Designing a minibinder for a staphylococcal pathogenicity island protein

The target is a pathogenicity island protein from Staphylococcaceae, or possibly one domain of it. Its binding site spreads across several strands and their neighboring loops.

Target sequence: MIITSGQATIDDRARNIGLIVGIPYELYMWTVSRYSTLYMEYINNKWIVWRETYDSNKPNCISYKNIACSNDFNKVLTSAKKYMSYVKSKRSEDK

Starting binder, 65 residues: SLIEDLPKVAEFLEINFEIARKLYEEIVEAGGNASEKLLKSFEGALKRLERLERIYEQVAKEIAQ

A model of the two together, with the target as the first chain:
Amino acid sequence: MIITSGQATIDDRARNIGLIVGIPYELYMWTVSRYSTLYMEYINNKWIVWRETYDSNKPNCISYKNIACSNDFNKVLTSAKKYMSYVKSKRSEDK
Amino acid sequence: SLIEDLPKVAEFLEINFEIARKLYEEIVEAGGNASEKLLKSFEGALKRLERLERIYEQVAKEIAQ
């Protein structure tokens, strides 16, 4: 009963890497910057993580970056964590 | 933490509301001649607003618990 005793839901695991739980068991979010958001969502039996970036001066210009897609939650969460760590390290280097 | 999460979500809700408003104004100014790209962008903005509103309500609900 270790998983039950540990009580680590997938929501808890998403929170642990810094994601906001938007819709329990279905949708997580990370506010990358003022004009960019990362989402992790369960759609059609797959977990998908992607990033959206907005141009505040050109509202019809939205950039999308696909990061991972798999039916395996752990695989997608791991990819999200790696991407988030990469983005955070790039900010430190940029001063 | 949940308390820090709510203002972050609120900021994106505000940003996407302004995007949707600007797109709507462009559609109105086009007077029936709005491009398919512009119409699709507006539809996308509305869907993003719906998503962010649902996230905001859920986070606010969890804070209240």
């Amino acid at each position: 009963m270790i998983i039950t005793s540990g009580q680590a839901t997938i929501d808890d695991r998403a929170r642990n890497i810094g994601l906001i739980v938007g819709i329990p068991y279905e949708l997580y979010m990370w506010t990358v910057s003022r004009y960019s958001t990362l989402y992790m969502e369960y759609i059609n039996n797959k977990w998908i993580v992607w990033r959206e970036t907005y141009d505040s001066n050109k509202p019809n210009c939205i950039s999308y970056k696909n990061i991972a897609c798999s039916n395996d939650f752990n695989k997608v969460l791991t990819s999200a964590k790696k991407y988030m760590s990469y983005v955070k390290s790039k900010r430190s280097e940029d001063k | 933490s949940l308390i820090e999460d709510l203002p972050k979500v609120a900021e994106f809700l505000e940003i996407n509301f302004e995007i949707a408003r600007k797109l709507y104004e462009e559609i109105v100014e086009a007077g029936g001649n709005a491009s398919e790209k512009l119409l699709k962008s507006f539809e996308g903005a509305l869907k993003r607003l719906e998503r962010l509103e649902r996230i905001y309500e859920q986070v606010a609900k969890e804070i209240a618990q």

The binder presents two helices. Helix 1 sets F12 among target residues that include T31, R34 and Y54, while I19, K22 and L23 meet the target loop around P59. Helix 2 lays R48, R51, L52 and I55 across the strands.

All structures here are modeled, so every effect on binding is a prediction rather than a measurement. Each variant makes one or more swaps in the template, meaning the best design so far.

Q: What does N16F, in helix 1, do?

A: The variant is predicted to bind far worse. Binder N16 only grazes target Y54, and with phenylalanine there the binder cannot be placed reliably. The position may not suit a bulky, wholly nonpolar ring.

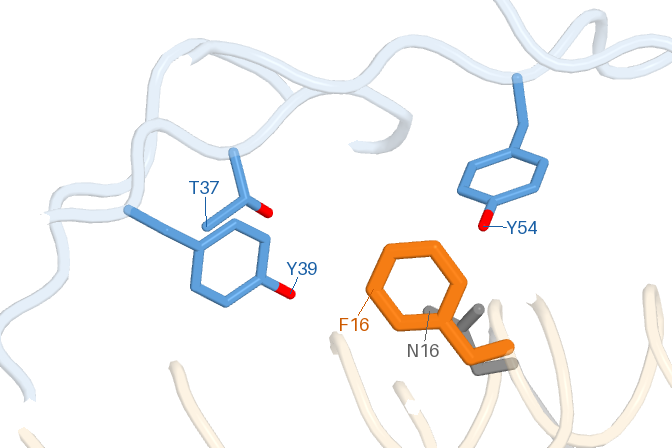
N16F is shown near target T37, Y39 and Y54, with the old side chain gray, the new one orange and target residues blue. Each close-up shows one of several predicted models, with close polar atoms joined by dashes; the text goes by what most predictions agree on, which may be fewer bonds.

Q: How do D5S, F12Y and R48H fare together?

A: A much weaker binder is expected. In the template, D5 touches target I20, F12 nestles among target T31, R34 and Y54, and R48 lies against target Y54 and I62. No dependable complex emerges, and the blame cannot be assigned to one swap.

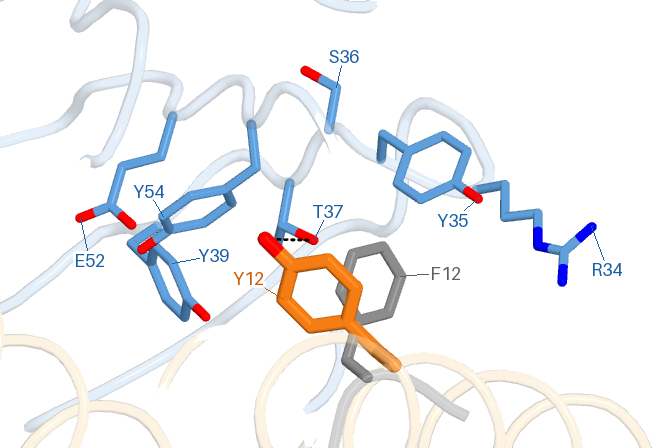
F12Y is shown with target R34, T37 and Y54.

Q: What about D5A, K37E and I55V?

A: This combination is predicted to bind worse, and its placement is uncertain. Binder D5 meets target I20, K37 skims target N60, and I55 covers target G22, L27 and M29. Valine may fill that last patch less well, but its effect is not isolated.

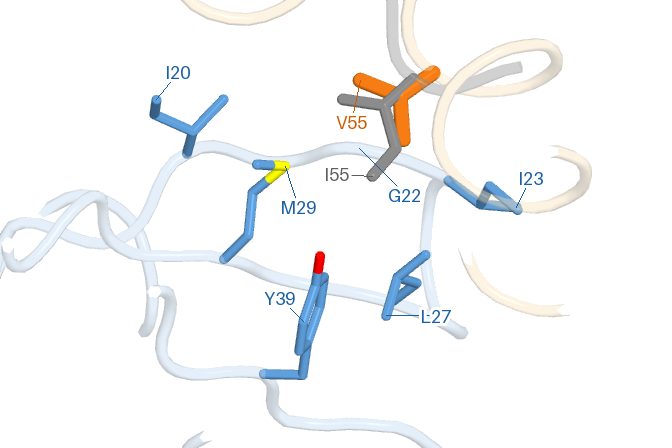
I55V appears beside target G22, L27 and M29.

Q: What follows from Q58N, in helix 2?

A: The variant is predicted to bind far better and becomes the template. Glutamine touches target G22 and P24, whereas asparagine keeps G22 in this model, and binder R54 gains contact with target I23. The shorter amide may let the helix settle more comfortably, though the contacts hardly explain so large a gain.

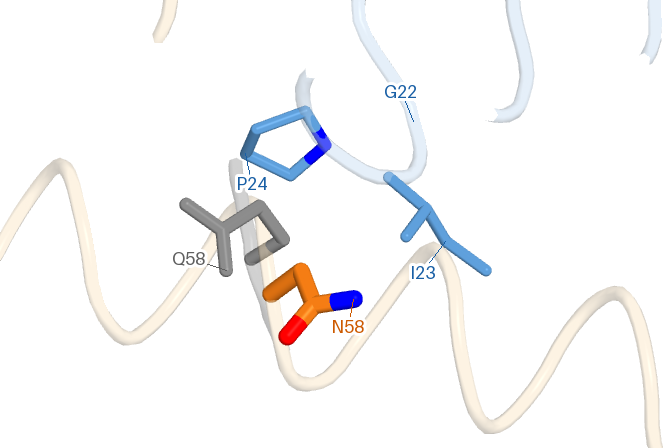
Q58N is drawn with target G22, I23 and P24.

Q: How does the template respond to N16H, S41A and L49V?

A: The result is expected to be a stronger binder, and all three swaps carry forward with Q58N. Histidine rests against target Y54, replacing a hydrogen bond that asparagine makes in the template. Binder A41 has less contact with target N60 than serine does, and position 49 has no steady target contact either way. Elsewhere, binder I19 reaches target S56, and binder R48 hydrogen-bonds to target Y64. This variant alone cannot divide the credit.

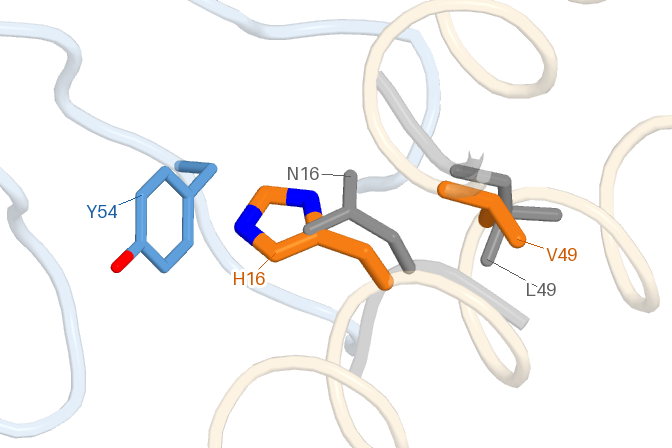
N16H and L49V are shown with target Y54.

Q: What happens with L23E, R48A and E62A?

A: Predicted binding is far worse. Binder position 23 keeps target N60 but loses P59, position 48 gives up target I62 and the Y64 hydrogen bond, and position 62 loses a faint touch on target P24. The first two losses look most costly, though they are not separated here.

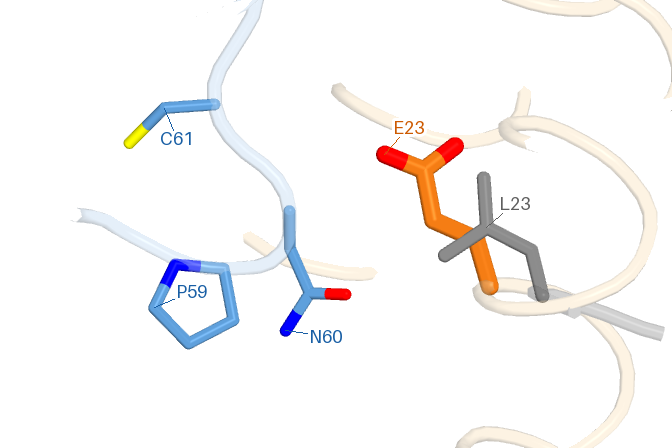
L23E appears with target P59, N60 and C61.

Q: What does L23W do on its own?

A: It is predicted to bind worse. Tryptophan retains leucine's contacts with target P59 and N60, but binder F12 and I15 lose target Y54, and binder K22 loses P59. The large ring may nudge helix 1 out of position.

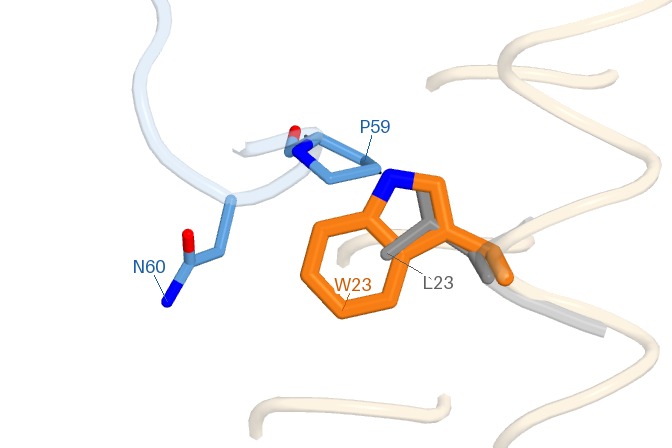
L23W is shown beside target P59 and N60.

Q: How does I55E fare?

A: The variant is expected to be a far weaker binder, with no trustworthy bound arrangement. Isoleucine covers a largely nonpolar patch at target G22, L27 and M29, where burying a charge is probably expensive.

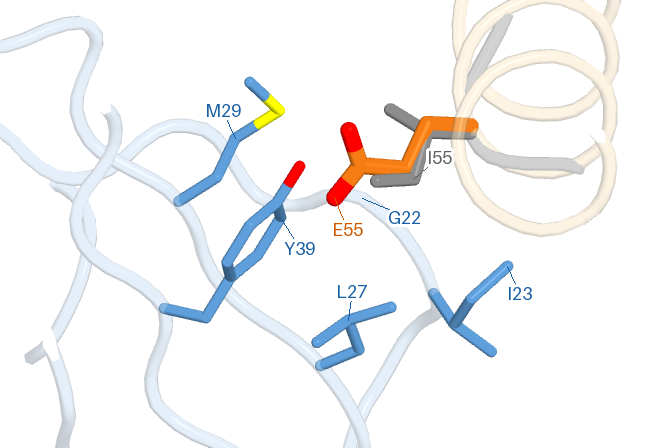
I55E, laid onto the template's pose, is shown with target G22, L27 and M29.

Q: What is the effect of I19Y?

A: A weaker binder is expected. Tyrosine keeps target Y54 and P59 and adds a hydrogen bond to the backbone of target D55. However, it loses target S56, and binder K22 loses its hydrogen bond to that residue's backbone. A new bond may not repay a disturbed fit along the loop.

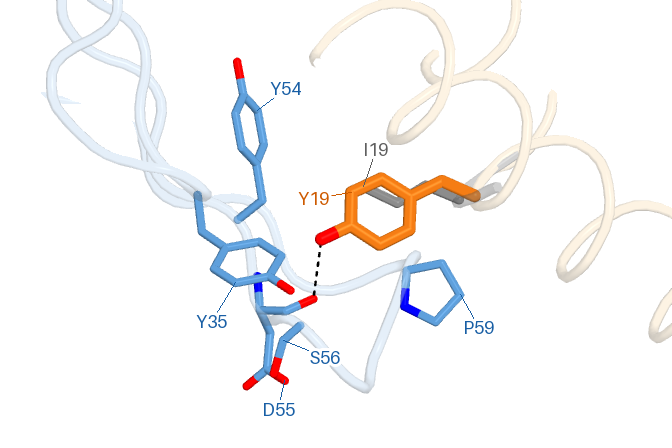
I19Y is drawn among target Y54, D55, S56 and P59.

Q: What do F17Y, E18D and E25D do together?

A: Predicted binding is about the same, and the template stays as it is. None of these helix 1 positions has steady target contact beforehand, and afterward D18 merely brushes target S56, which probably explains the tolerance.

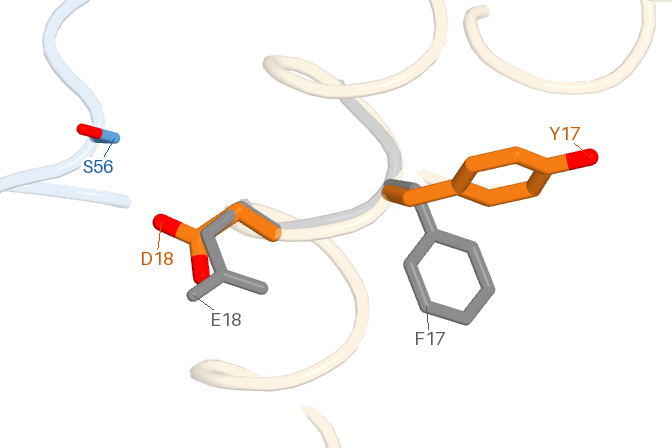
E18D and F17Y are shown with target S56.

Q: How does N58Y compare?

A: It is predicted to bind much worse. In the current template, N58 touches target G22 and P24 and hydrogen-bonds to the G22 backbone. Tyrosine adds contact with target V21 but forfeits that bond. Taken with the glutamine comparison, this suggests a preference for a short amide.

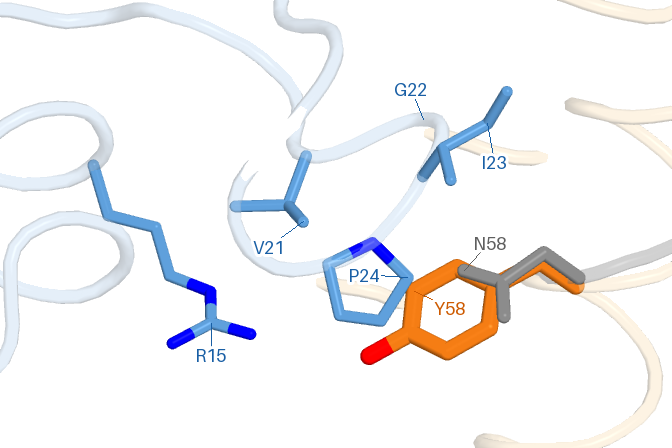
N58Y appears beside target V21, G22 and P24.

Q: What comes of R48M?

A: A far weaker binder is expected, and its position on the target is unresolved. Arginine leans on target I62 and hydrogen-bonds to target Y64. Methionine offers a long, flexible chain without the charged, hydrogen-bonding tip, so that tip probably matters.

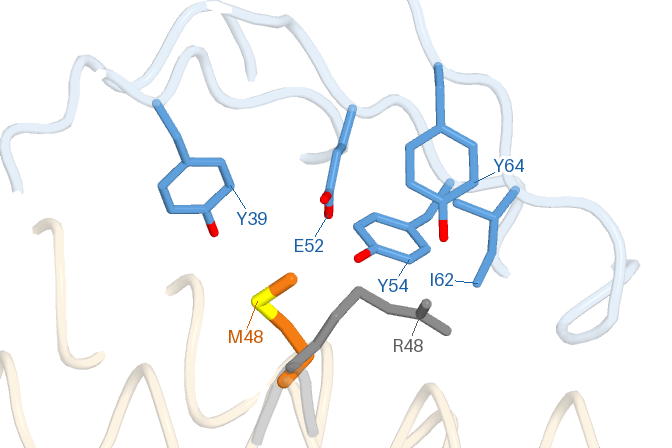
R48M is shown with target Y54, I62 and Y64.

Q: What happens with the reversal H16N?

A: The variant is predicted to bind far worse. Asparagine still touches target Y54, but binder I15 loses Y54, and binder I19 and K22 lose their hold on target S56. With A41 and V49 unchanged, this isolates histidine's value in the template. Its compact, polar ring may help seat helix 1 in a way that neither asparagine nor phenylalanine does.

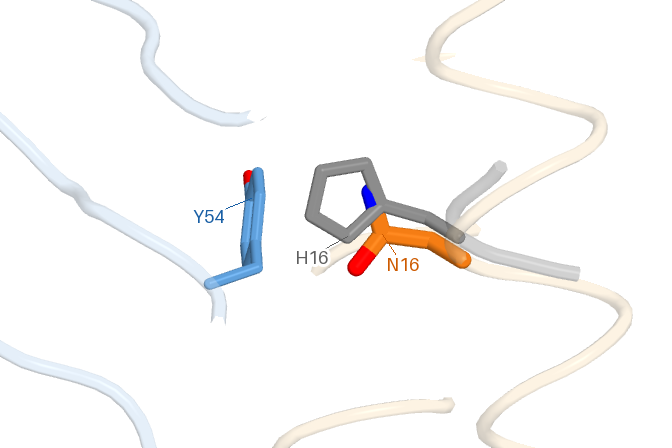
H16N is drawn beside target Y54.

Q: What does R54P do?

A: Predicted binding is much worse, with no reliable model of the complex. Arginine rests against target I23. Proline lacks both its reach and the backbone hydrogen that a helix needs, so it may also distort helix 2.

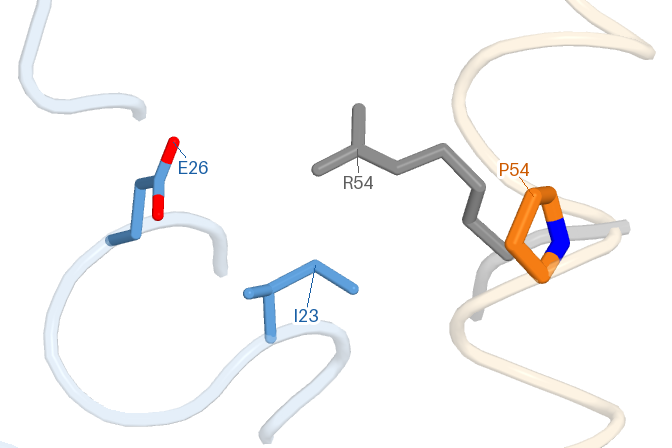
R54P, laid onto the template's pose, appears with target I23 and E26.

Q: How does L52V fare?

A: It is expected to be a much weaker binder. Leucine reaches target M29, whereas valine only skims target Y39. Binder F12 picks up M29, apparently without compensating. Valine is shorter and less comfortable in a helix, and either property could contribute.

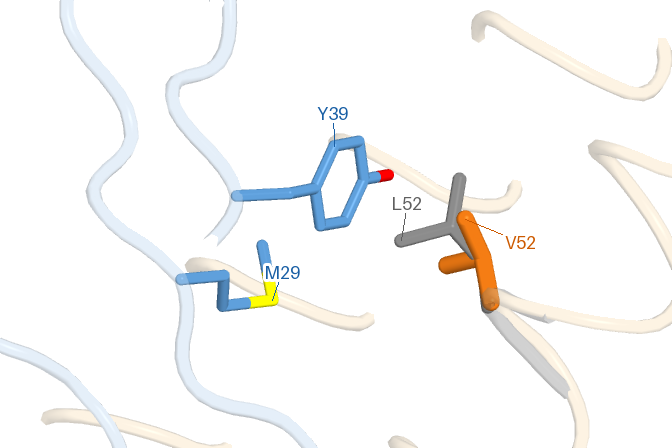
L52V is shown with target M29 and Y39.

Q: And R51K?

A: This variant is predicted to bind far worse. Both side chains lie against target L27 and Y39, but the salt bridge moves from target E52 to E41, and binder F12, I15 and I19 all lose target Y54. Arginine's geometry seems to matter beyond its charge.

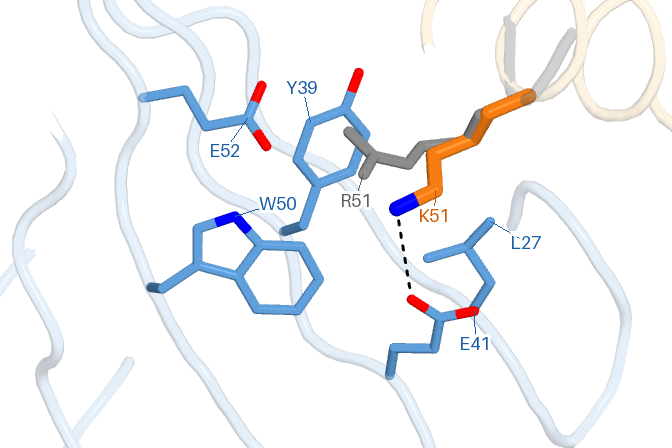
R51K appears among target L27, Y39, E41 and E52.

Q: What results from H16Y, R48I and R54Y?

A: A far weaker binder is expected, and no convincing bound arrangement emerges. The swaps replace the binder's partners for target Y54, for I62 and Y64, and for I23, respectively. Losing R48 might suffice, given R48M, but the individual effects are unknown.

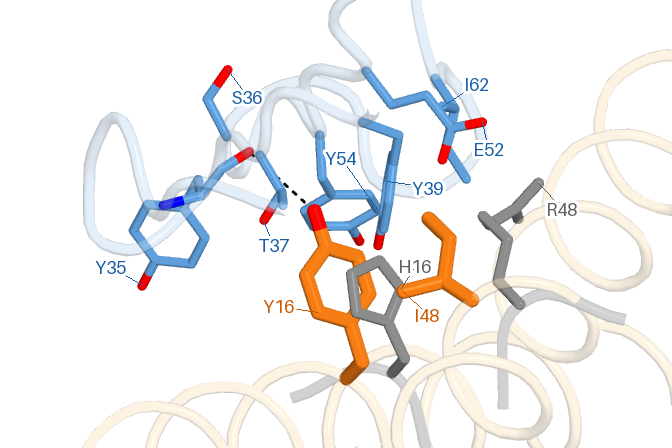
H16Y and R48I are drawn with target Y39, Y54 and I62.

Q: What is the effect of L23T?

A: It is predicted to bind worse. Leucine contacts target P59 and N60, while threonine scarcely reaches N60, and binder F12, I15 and I19 lose target Y54. Alongside L23W, this suggests that a medium-sized nonpolar side chain suits the loop.

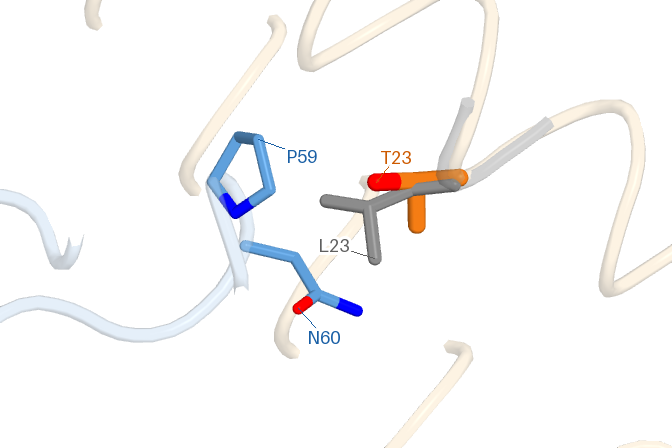
L23T is shown beside target P59 and N60.

The best design overall carries N16H, S41A, L49V and Q58N. It is predicted to bind far better than the starting binder, and its interface is modeled with confidence.

Final sequence: SLIEDLPKVAEFLEIHFEIARKLYEEIVEAGGNASEKLLKAFEGALKRVERLERIYENVAKEIAQ

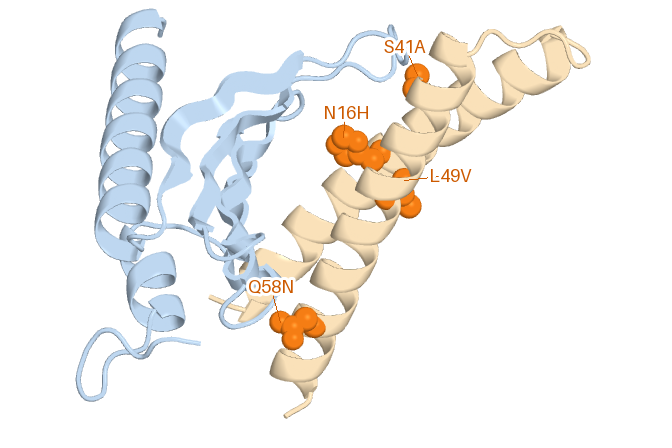
The final complex shows the target in pale blue and the binder in pale orange, with side chains that differ from the start as orange spheres.

So what does this target want from a binder? On helix 1, the predictions favor histidine at 16 against target Y54, with medium-sized nonpolar I19 and L23 along the target's P59 loop. Binder F12 and I15 also meet Y54, a contact that several variants with weaker predicted binding lose. Binder E11 pairs with target R34, and binder K22 bonds to the target S56 backbone, though neither is varied here.

On helix 2, the predictions favor arginine at 48 for target I62 and Y64, and arginine at 51 for target E52. They also favor nonpolar L52 and I55 over the patch around target M29, and a short asparagine at 58 beside the target G22 backbone. They argue against large aromatic rings at binder positions 16, 19, 23 and 58, shorter side chains at 23 and 52, lysine at 51, proline at 54 and a negative charge at 55. Binder positions 17, 18 and 25 appear to accept conservative swaps.